# Replacements in a nanobody against YunG

The target is the bacterial protein YunG.

Target sequence: MISSSEENIKEFQNILYKCWSINSSSKWTSNNPANGQCGVTSLVVNDFFGGDILKTKTLEGWHYYNRIEDNRFDFTDSQFLEKPMYLDILSNREEAFSDTNTEQYEYLRSRIKEYYSNM

Starting nanobody, numbered sequentially along the chain: QLQLQESGPGLVKPSETLSLTCTVSGGSISAAFYFTGWIRQPPGKGLEWIGHINAAGLTFYNPSLENRVTISVDTSKNQFSLKLSSVTAADTAVYYCARGRMRTSGKFGPALDYRGQGTLVTVSS

In silico complex, binder last:
Amino acid sequence: MISSSEENIKEFQNILYKCWSINSSSKWTSNNPANGQCGVTSLVVNDFFGGDILKTKTLEGWHYYNRIEDNRFDFTDSQFLEKPMYLDILSNREEAFSDTNTEQYEYLRSRIKEYYSNM
Amino acid sequence: QLQLQESGPGLVKPSETLSLTCTVSGGSISAAFYFTGWIRQPPGKGLEWIGHINAAGLTFYNPSLENRVTISVDTSKNQFSLKLSSVTAADTAVYYCARGRMRTSGKFGPALDYRGQGTLVTVSS
């Protein structure tokens, strides 16, 4: 049986944990690697899978995540003790980029890309 | 079910651009979480990964070829293509188009779901 989209999603999530660092978010810790990564991660997910960038409001501001083939994906939800209330408001790359910077974005994108290159 | 077929010239002059098209039938090239791309096998040698492109248009190229390679997708025709510029005799090979899954290894070859029959391209001076 060919692996499902679930297997590919789990694989990507595992790669994210390996690649998140202080270089992709100043809030990163080994105990909470996803902390502060939502903007940068939503951009890199959009690079790899296309689809939409979505947002919802939390007590600390906007939280960014993705919609791919009409399904919601929040790859950084492990940063939360409780899942946010997902409003699924359409966002875009410009808004998500305001949550990160070029250095952090290029770092994460390059690190993820290495896992999908022949080397 | 899913089938890939290479097309393009079998003979290319040195210094020119090798151009191939892969036509996909029985499925869409736009599926998330899959890569489409190209591998080649020079005479008497092993398979060499050239590059691939994902559904969102992000390209991945073999570093030894990256300054000469362009891979693109035409979703309206369910096709993807290879252009390799400035060819030499070393670029003579059987060229295969392929589709694979994203994998933790990051390798295109072992994860291939589908591969075309291949087309020989000869670079002749």

All structures and binding outcomes described here are computed predictions, not measurements.

## Trial 1: Pro110Val

Pro110, in the binder's CDR3 loop, has no consistent contact with the target. The Pro110Val variant is predicted to bind more strongly than the starting nanobody, and it becomes the parent sequence, the basis for further replacements.

Val110 rests against target Tyr116 and Met119 and forms a backbone hydrogen bond with target Asn118. Proline lacks an amide hydrogen and restricts the chain, so valine may free the loop to pair with the target's C-terminal tail.

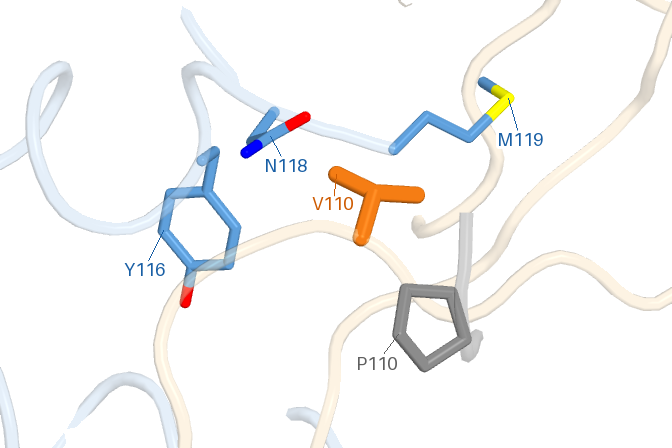
Pro110Val beside target Tyr116, Asn118 and Met119, with the earlier binder overlaid on the new pose, the old side chain gray, the new one orange and target residues blue. Only one of the repeated predictions is pictured each time, with dashes for its possible hydrogen bonds; a bond that most other predictions lack is treated as absent in the text.

## Trial 2: Asn54Ala

Asn54, in CDR2, hydrogen-bonds to the backbone of target Asp47 and Phe48. With Asn54Ala, the binder is expected to hold the target more strongly, and the replacement is carried forward.

Ala54 gives up both bonds and packs against target Phe48. A small nonpolar group probably fits beside this ring better than an amide, which must shed water to make its bonds.

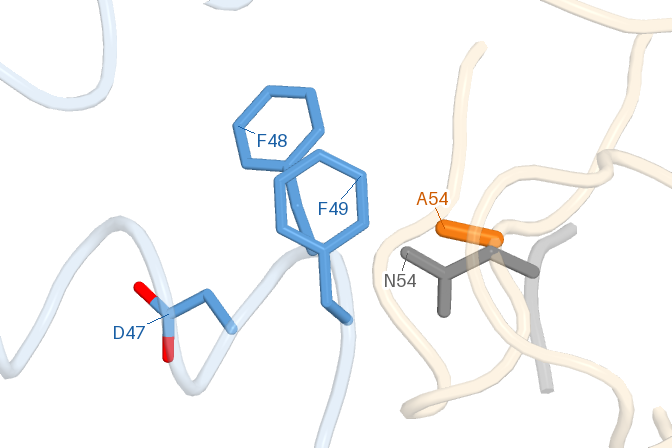
Asn54Ala beside target Asp47, Phe48 and Phe49.

## Trial 3: Phe60Tyr

Phe60, in CDR2, lies against target Phe48, Lys113 and Tyr116. After Phe60Tyr, the binder shows a large loss in predicted affinity relative to the parent sequence, so Phe60 stays.

The variant cannot be placed reliably on the target, leaving no new contacts to interpret. Tyrosine adds only a hydroxyl, which may find neither room nor a hydrogen-bond partner in this largely nonpolar site.

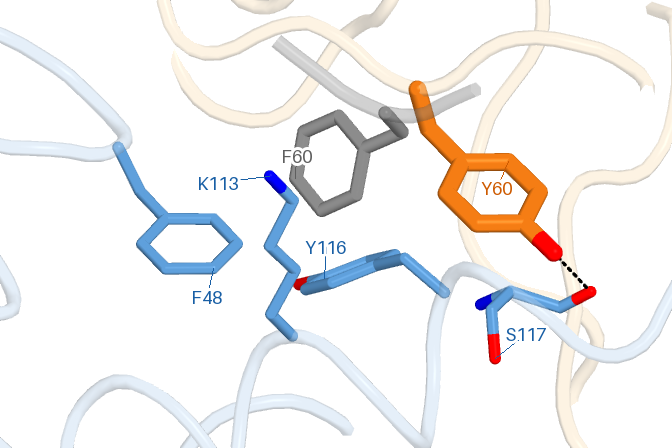
Phe60Tyr with target Phe48, Lys113, Tyr116 and Ser117.

## Trial 4: Lys107Tyr

Lys107, in CDR3, only grazes target Glu11. The computed verdict on Lys107Tyr is that it makes little difference, and the parent sequence is retained.

Tyr107 finds no lasting partner. Elsewhere, binder Phe33 and Tyr34 gain hydrogen bonds to target Asn8 and Ser4, respectively, while binder Gly106 loses its bond to Glu11. The side chain at 107 seems too peripheral for its charge to matter much.

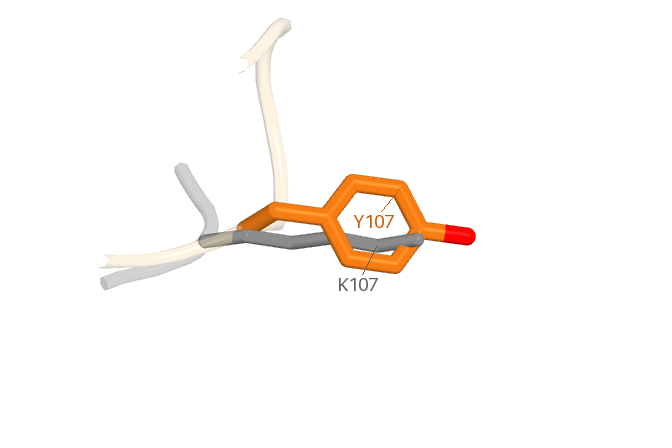
Lys107Tyr, with no target residue near enough to be drawn.

## Trial 5: Ala56Gly and Phe108Arg

Ala56, in CDR2, touches target Asp47, while Phe108, in CDR3, lies against target Glu114 and Tyr115. According to the model, Ala56Gly and Phe108Arg together are likely to enhance binding greatly. Both enter the parent sequence.

Gly56 and its neighbor Ala55 now make backbone-to-backbone hydrogen bonds with target Phe48, and binder Leu58 makes one with target Asp47. Ala55 also meets target Phe49. Arg108 keeps only the Tyr115 contact, and binder Val110 loses its backbone pairing with target Asn118. Glycine's flexibility may let CDR2 settle against the end of the target helix, and arginine may suit the acidic surroundings of Glu114. Because the replacements come together, neither can be given the credit.

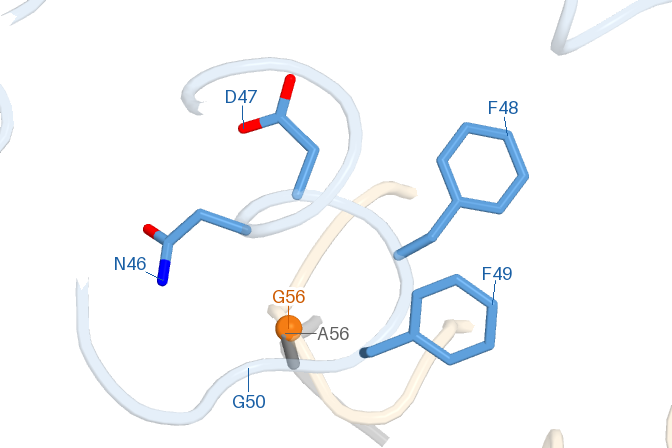
Ala56Gly beside the target segment from Asn46 to Gly50.

## Trial 6: His52Leu

His52, in CDR2, hydrogen-bonds to the backbone of target Tyr116. The His52Leu variant is predicted to bind more weakly than the parent sequence and is set aside.

Leu52 touches target Met119 instead. Binder Leu112 also reaches Met119, while framework residues Asn62 and Pro63 lose contact with it. A leucine side chain cannot hydrogen-bond, and the rearranged packing apparently fails to make up for this.

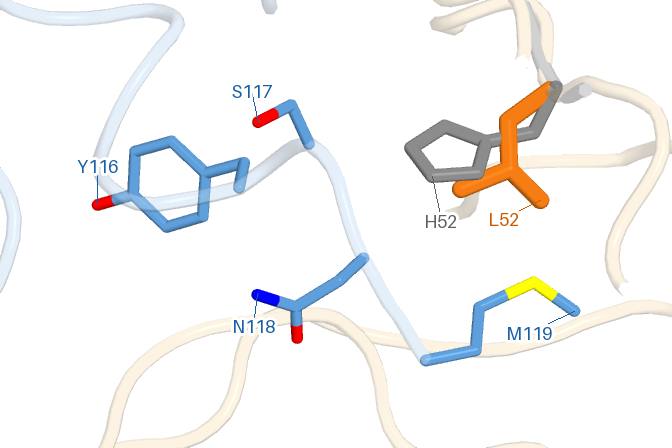
His52Leu beside target Tyr116, Ser117, Asn118 and Met119.

## Trial 7: Ala32Ser

Ala32, in CDR1, touches target Phe49 and Glu69, and its backbone hydrogen-bonds to Glu69. With Ala32Ser, the binder is expected to hold the target about as strongly as before, so the parent sequence stands.

Ser32 preserves these contacts and adds a hydrogen bond to the backbone of Phe49. Meanwhile, binder Phe60 loses contact with target Ser117, and binder Met102 loses its bond to target Asn8. The gain and the losses may roughly cancel.

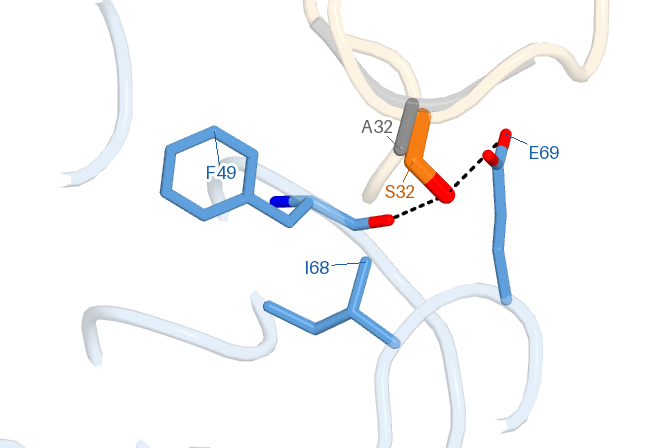
Ala32Ser beside target Phe49, Ile68 and Glu69.

## Trial 8: Leu58Glu

Leu58, in CDR2, pairs its backbone with that of target Asp47 and nestles among target Asp47, Phe48, Arg109 and Lys113. After Leu58Glu, computed affinity falls far below that of the parent sequence, and leucine is kept.

No dependable bound arrangement emerges. Although Arg109 and Lys113 might seem to invite a negative charge, glutamate would also bring that charge near Asp47 and take nonpolar cover from Phe48. These costs plausibly dominate.

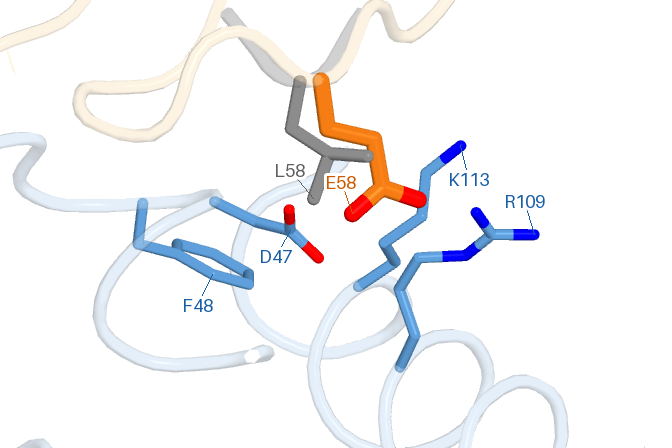
Leu58Glu, overlaid on the earlier design's pose, with target Asp47, Phe48, Arg109 and Lys113.

## Trial 9: Met102Ile

Met102, in CDR3, packs against target Phe49 and Tyr116, and its backbone hydrogen-bonds to target Asn8. The computed verdict on Met102Ile is that it harms binding, and the parent sequence is unchanged.

Ile102 touches Asn8 and Tyr116 but loses both the hydrogen bond and Phe49. Binder Ala55 also parts from Phe49. Long, flexible methionine can probably span the two aromatic rings in a way that shorter, branched isoleucine cannot.

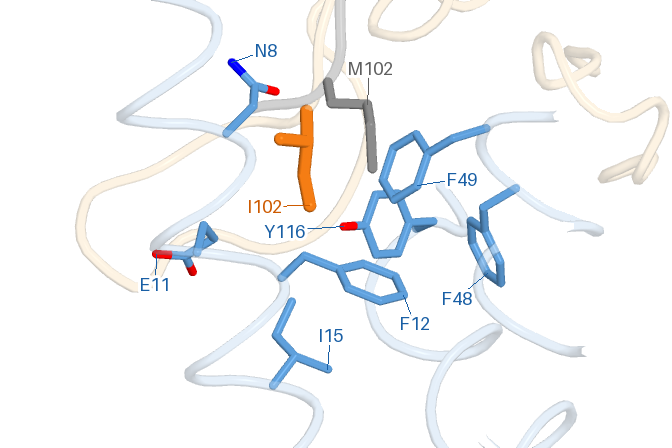
Met102Ile among target residues including Asn8, Phe12, Phe49 and Tyr116.

## Trial 10: His52Asn

Binder His52, with its hydrogen bond to the backbone of target Tyr116, is here exchanged for a smaller polar residue. The model indicates that His52Asn likely diminishes binding, so histidine remains.

Like leucine, Asn52 contacts target Met119 and misses the bond to Tyr116, and binder Asn62 and Pro63 again lose Met119. Polarity alone appears insufficient: the bond probably depends on the reach and geometry of the histidine ring.

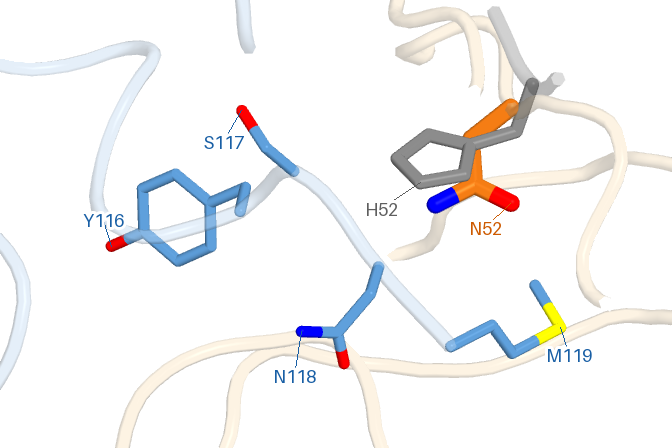
His52Asn beside target Tyr116, Ser117, Asn118 and Met119.

## Trial 11: Met102Pro

Binder Met102 bridges target Phe49 and Tyr116 while its backbone bonds to target Asn8. The Met102Pro variant is predicted to show weaker binding than the parent sequence and is not carried forward.

Pro102 touches Asn8 and Tyr116 but, like isoleucine, lacks the Phe49 contact and the hydrogen bond. Contacts around the target's tail also shift. That two different residues lose the same interactions supports the inference that this position needs length and flexibility.

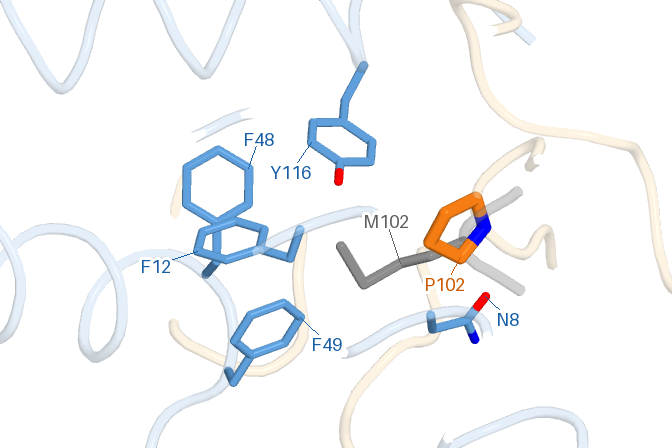
Met102Pro with target Asn8, Phe12, Phe48, Phe49 and Tyr116.

## Trial 12: Ala55Ile and Gly106Asn

Ala55, in CDR2, pairs with the backbone of target Phe48 and touches target Phe49. Gly106, in CDR3, bonds through its backbone to target Glu11. With Ala55Ile and Gly106Asn, the binder is expected to hold the target less strongly, and neither replacement is kept.

Ile55 still meets Phe49 but loses the backbone pairing, whereas Asn106 retains the Glu11 bond and adds one to target Lys18. Extra bulk at 55 may disturb the close approach of CDR2, but losing glycine could also strain CDR3. The trial does not separate these effects.

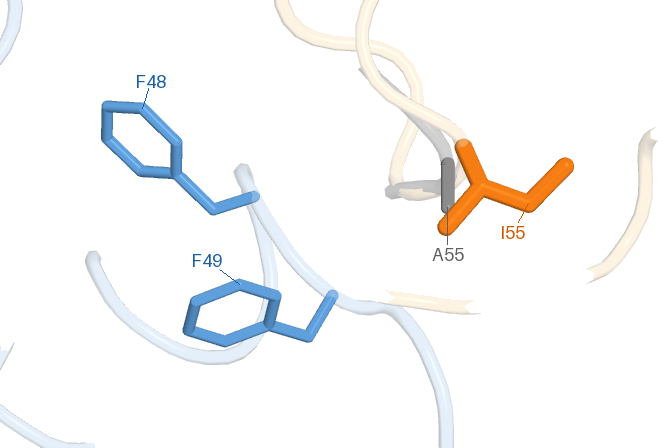
Ala55Ile beside target Phe48 and Phe49.

## Trial 13: Ala54Phe

Ala54, in CDR2, sits against target Phe48. After Ala54Phe, the binder shows a large loss in modelled affinity relative to the parent sequence, which keeps its alanine.

Phe54 reaches both Phe48 and target Tyr116, but binder Phe35 loses Tyr116, binder Ala55 loses target Phe49, and binder Thr59 loses its hydrogen bond to target Lys113. The ring probably crowds out its neighbors. Alanine ranks above both asparagine and phenylalanine, which suggests that space here is tight.

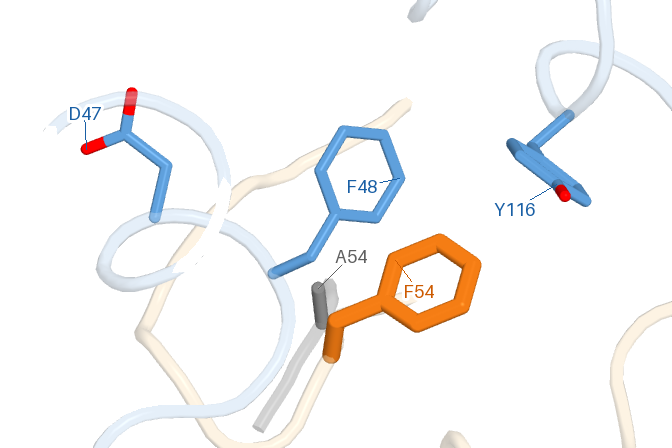
Ala54Phe beside target Asp47, Phe48 and Tyr116.

## Trial 14: Met102Pro and Val110Arg

In CDR3, Met102 contacts target Asn8, Phe49 and Tyr116, and the backbone of Val110 hydrogen-bonds to target Asn118. The computed verdict on Met102Pro with Val110Arg is strongly detrimental, and the parent sequence stands.

Pro102 retains only Tyr116, Arg110 makes no persistent contact, and binder Gly106 loses its bond to target Glu11. Met102Pro alone costs less, so Val110Arg appears to add harm, at least alongside proline. A long, charged side chain may be hard to accommodate by the target's tail.

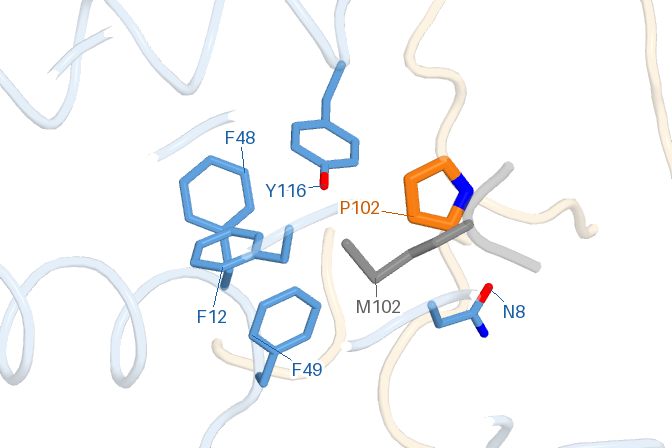
Met102Pro in the double variant, with target Asn8, Phe12, Phe48, Phe49 and Tyr116.

## Trial 15: Leu58Ser

Binder Leu58 lies against target Asp47, Phe48, Arg109 and Lys113 and shares a backbone hydrogen bond with Asp47. By the model's account, Leu58Ser likely weakens binding, so leucine stays.

Ser58 keeps its bond and contact with Asp47 but no longer reaches the other residues. Taken with the glutamate variant, this suggests that leucine's nonpolar bulk contributes something the backbone bond cannot supply.

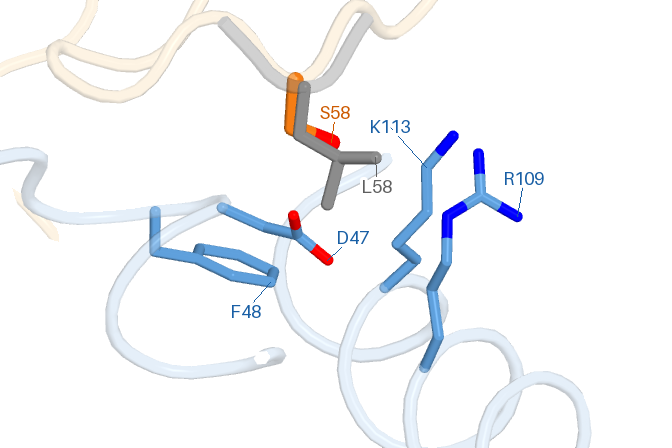
Leu58Ser beside target Asp47, Phe48, Arg109 and Lys113.

## The design with Asn54Ala, Ala56Gly, Phe108Arg and Pro110Val

The best design of the series carries these four replacements. It is predicted to bind far better than the starting nanobody, and its interface is modelled with confidence.

Final sequence: QLQLQESGPGLVKPSETLSLTCTVSGGSISAAFYFTGWIRQPPGKGLEWIGHIAAGGLTFYNPSLENRVTISVDTSKNQFSLKLSSVTAADTAVYYCARGRMRTSGKRGVALDYRGQGTLVTVSS

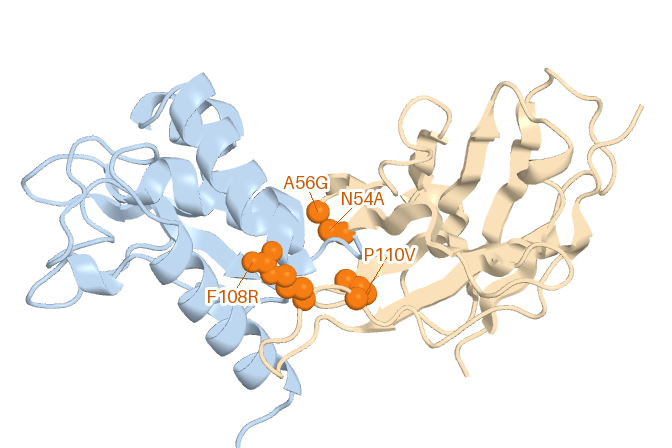
The whole final complex, with the target pale blue, the binder pale orange and the side chains that differ from the start shown as orange spheres.

## What YunG wants from a binder

The predictions favor a binder that covers target Phe48, Phe49 and Tyr116 with nonpolar side chains and hydrogen-bonds to the nearby backbone. In CDR2, they favor histidine at 52 to reach the Tyr116 backbone, small residues at 54 to 56, leucine at 58 and phenylalanine at 60. The case for small size is clearest at 54, since 55 and 56 change only alongside other positions.

In CDR3, they favor flexible methionine at 102 and valine at 110, beside the target's tail. Arginine at 108 is compatible, though its own contribution is unknown. Binder positions 32 and 107 tolerate the replacements tried.

The predictions argue most strongly against a large ring at binder position 54, a negative charge at 58, an added hydroxyl at 60, and arginine at 110 combined with proline at 102. They also disfavor shorter side chains at 52, 58 and 102, even when new contacts appear elsewhere.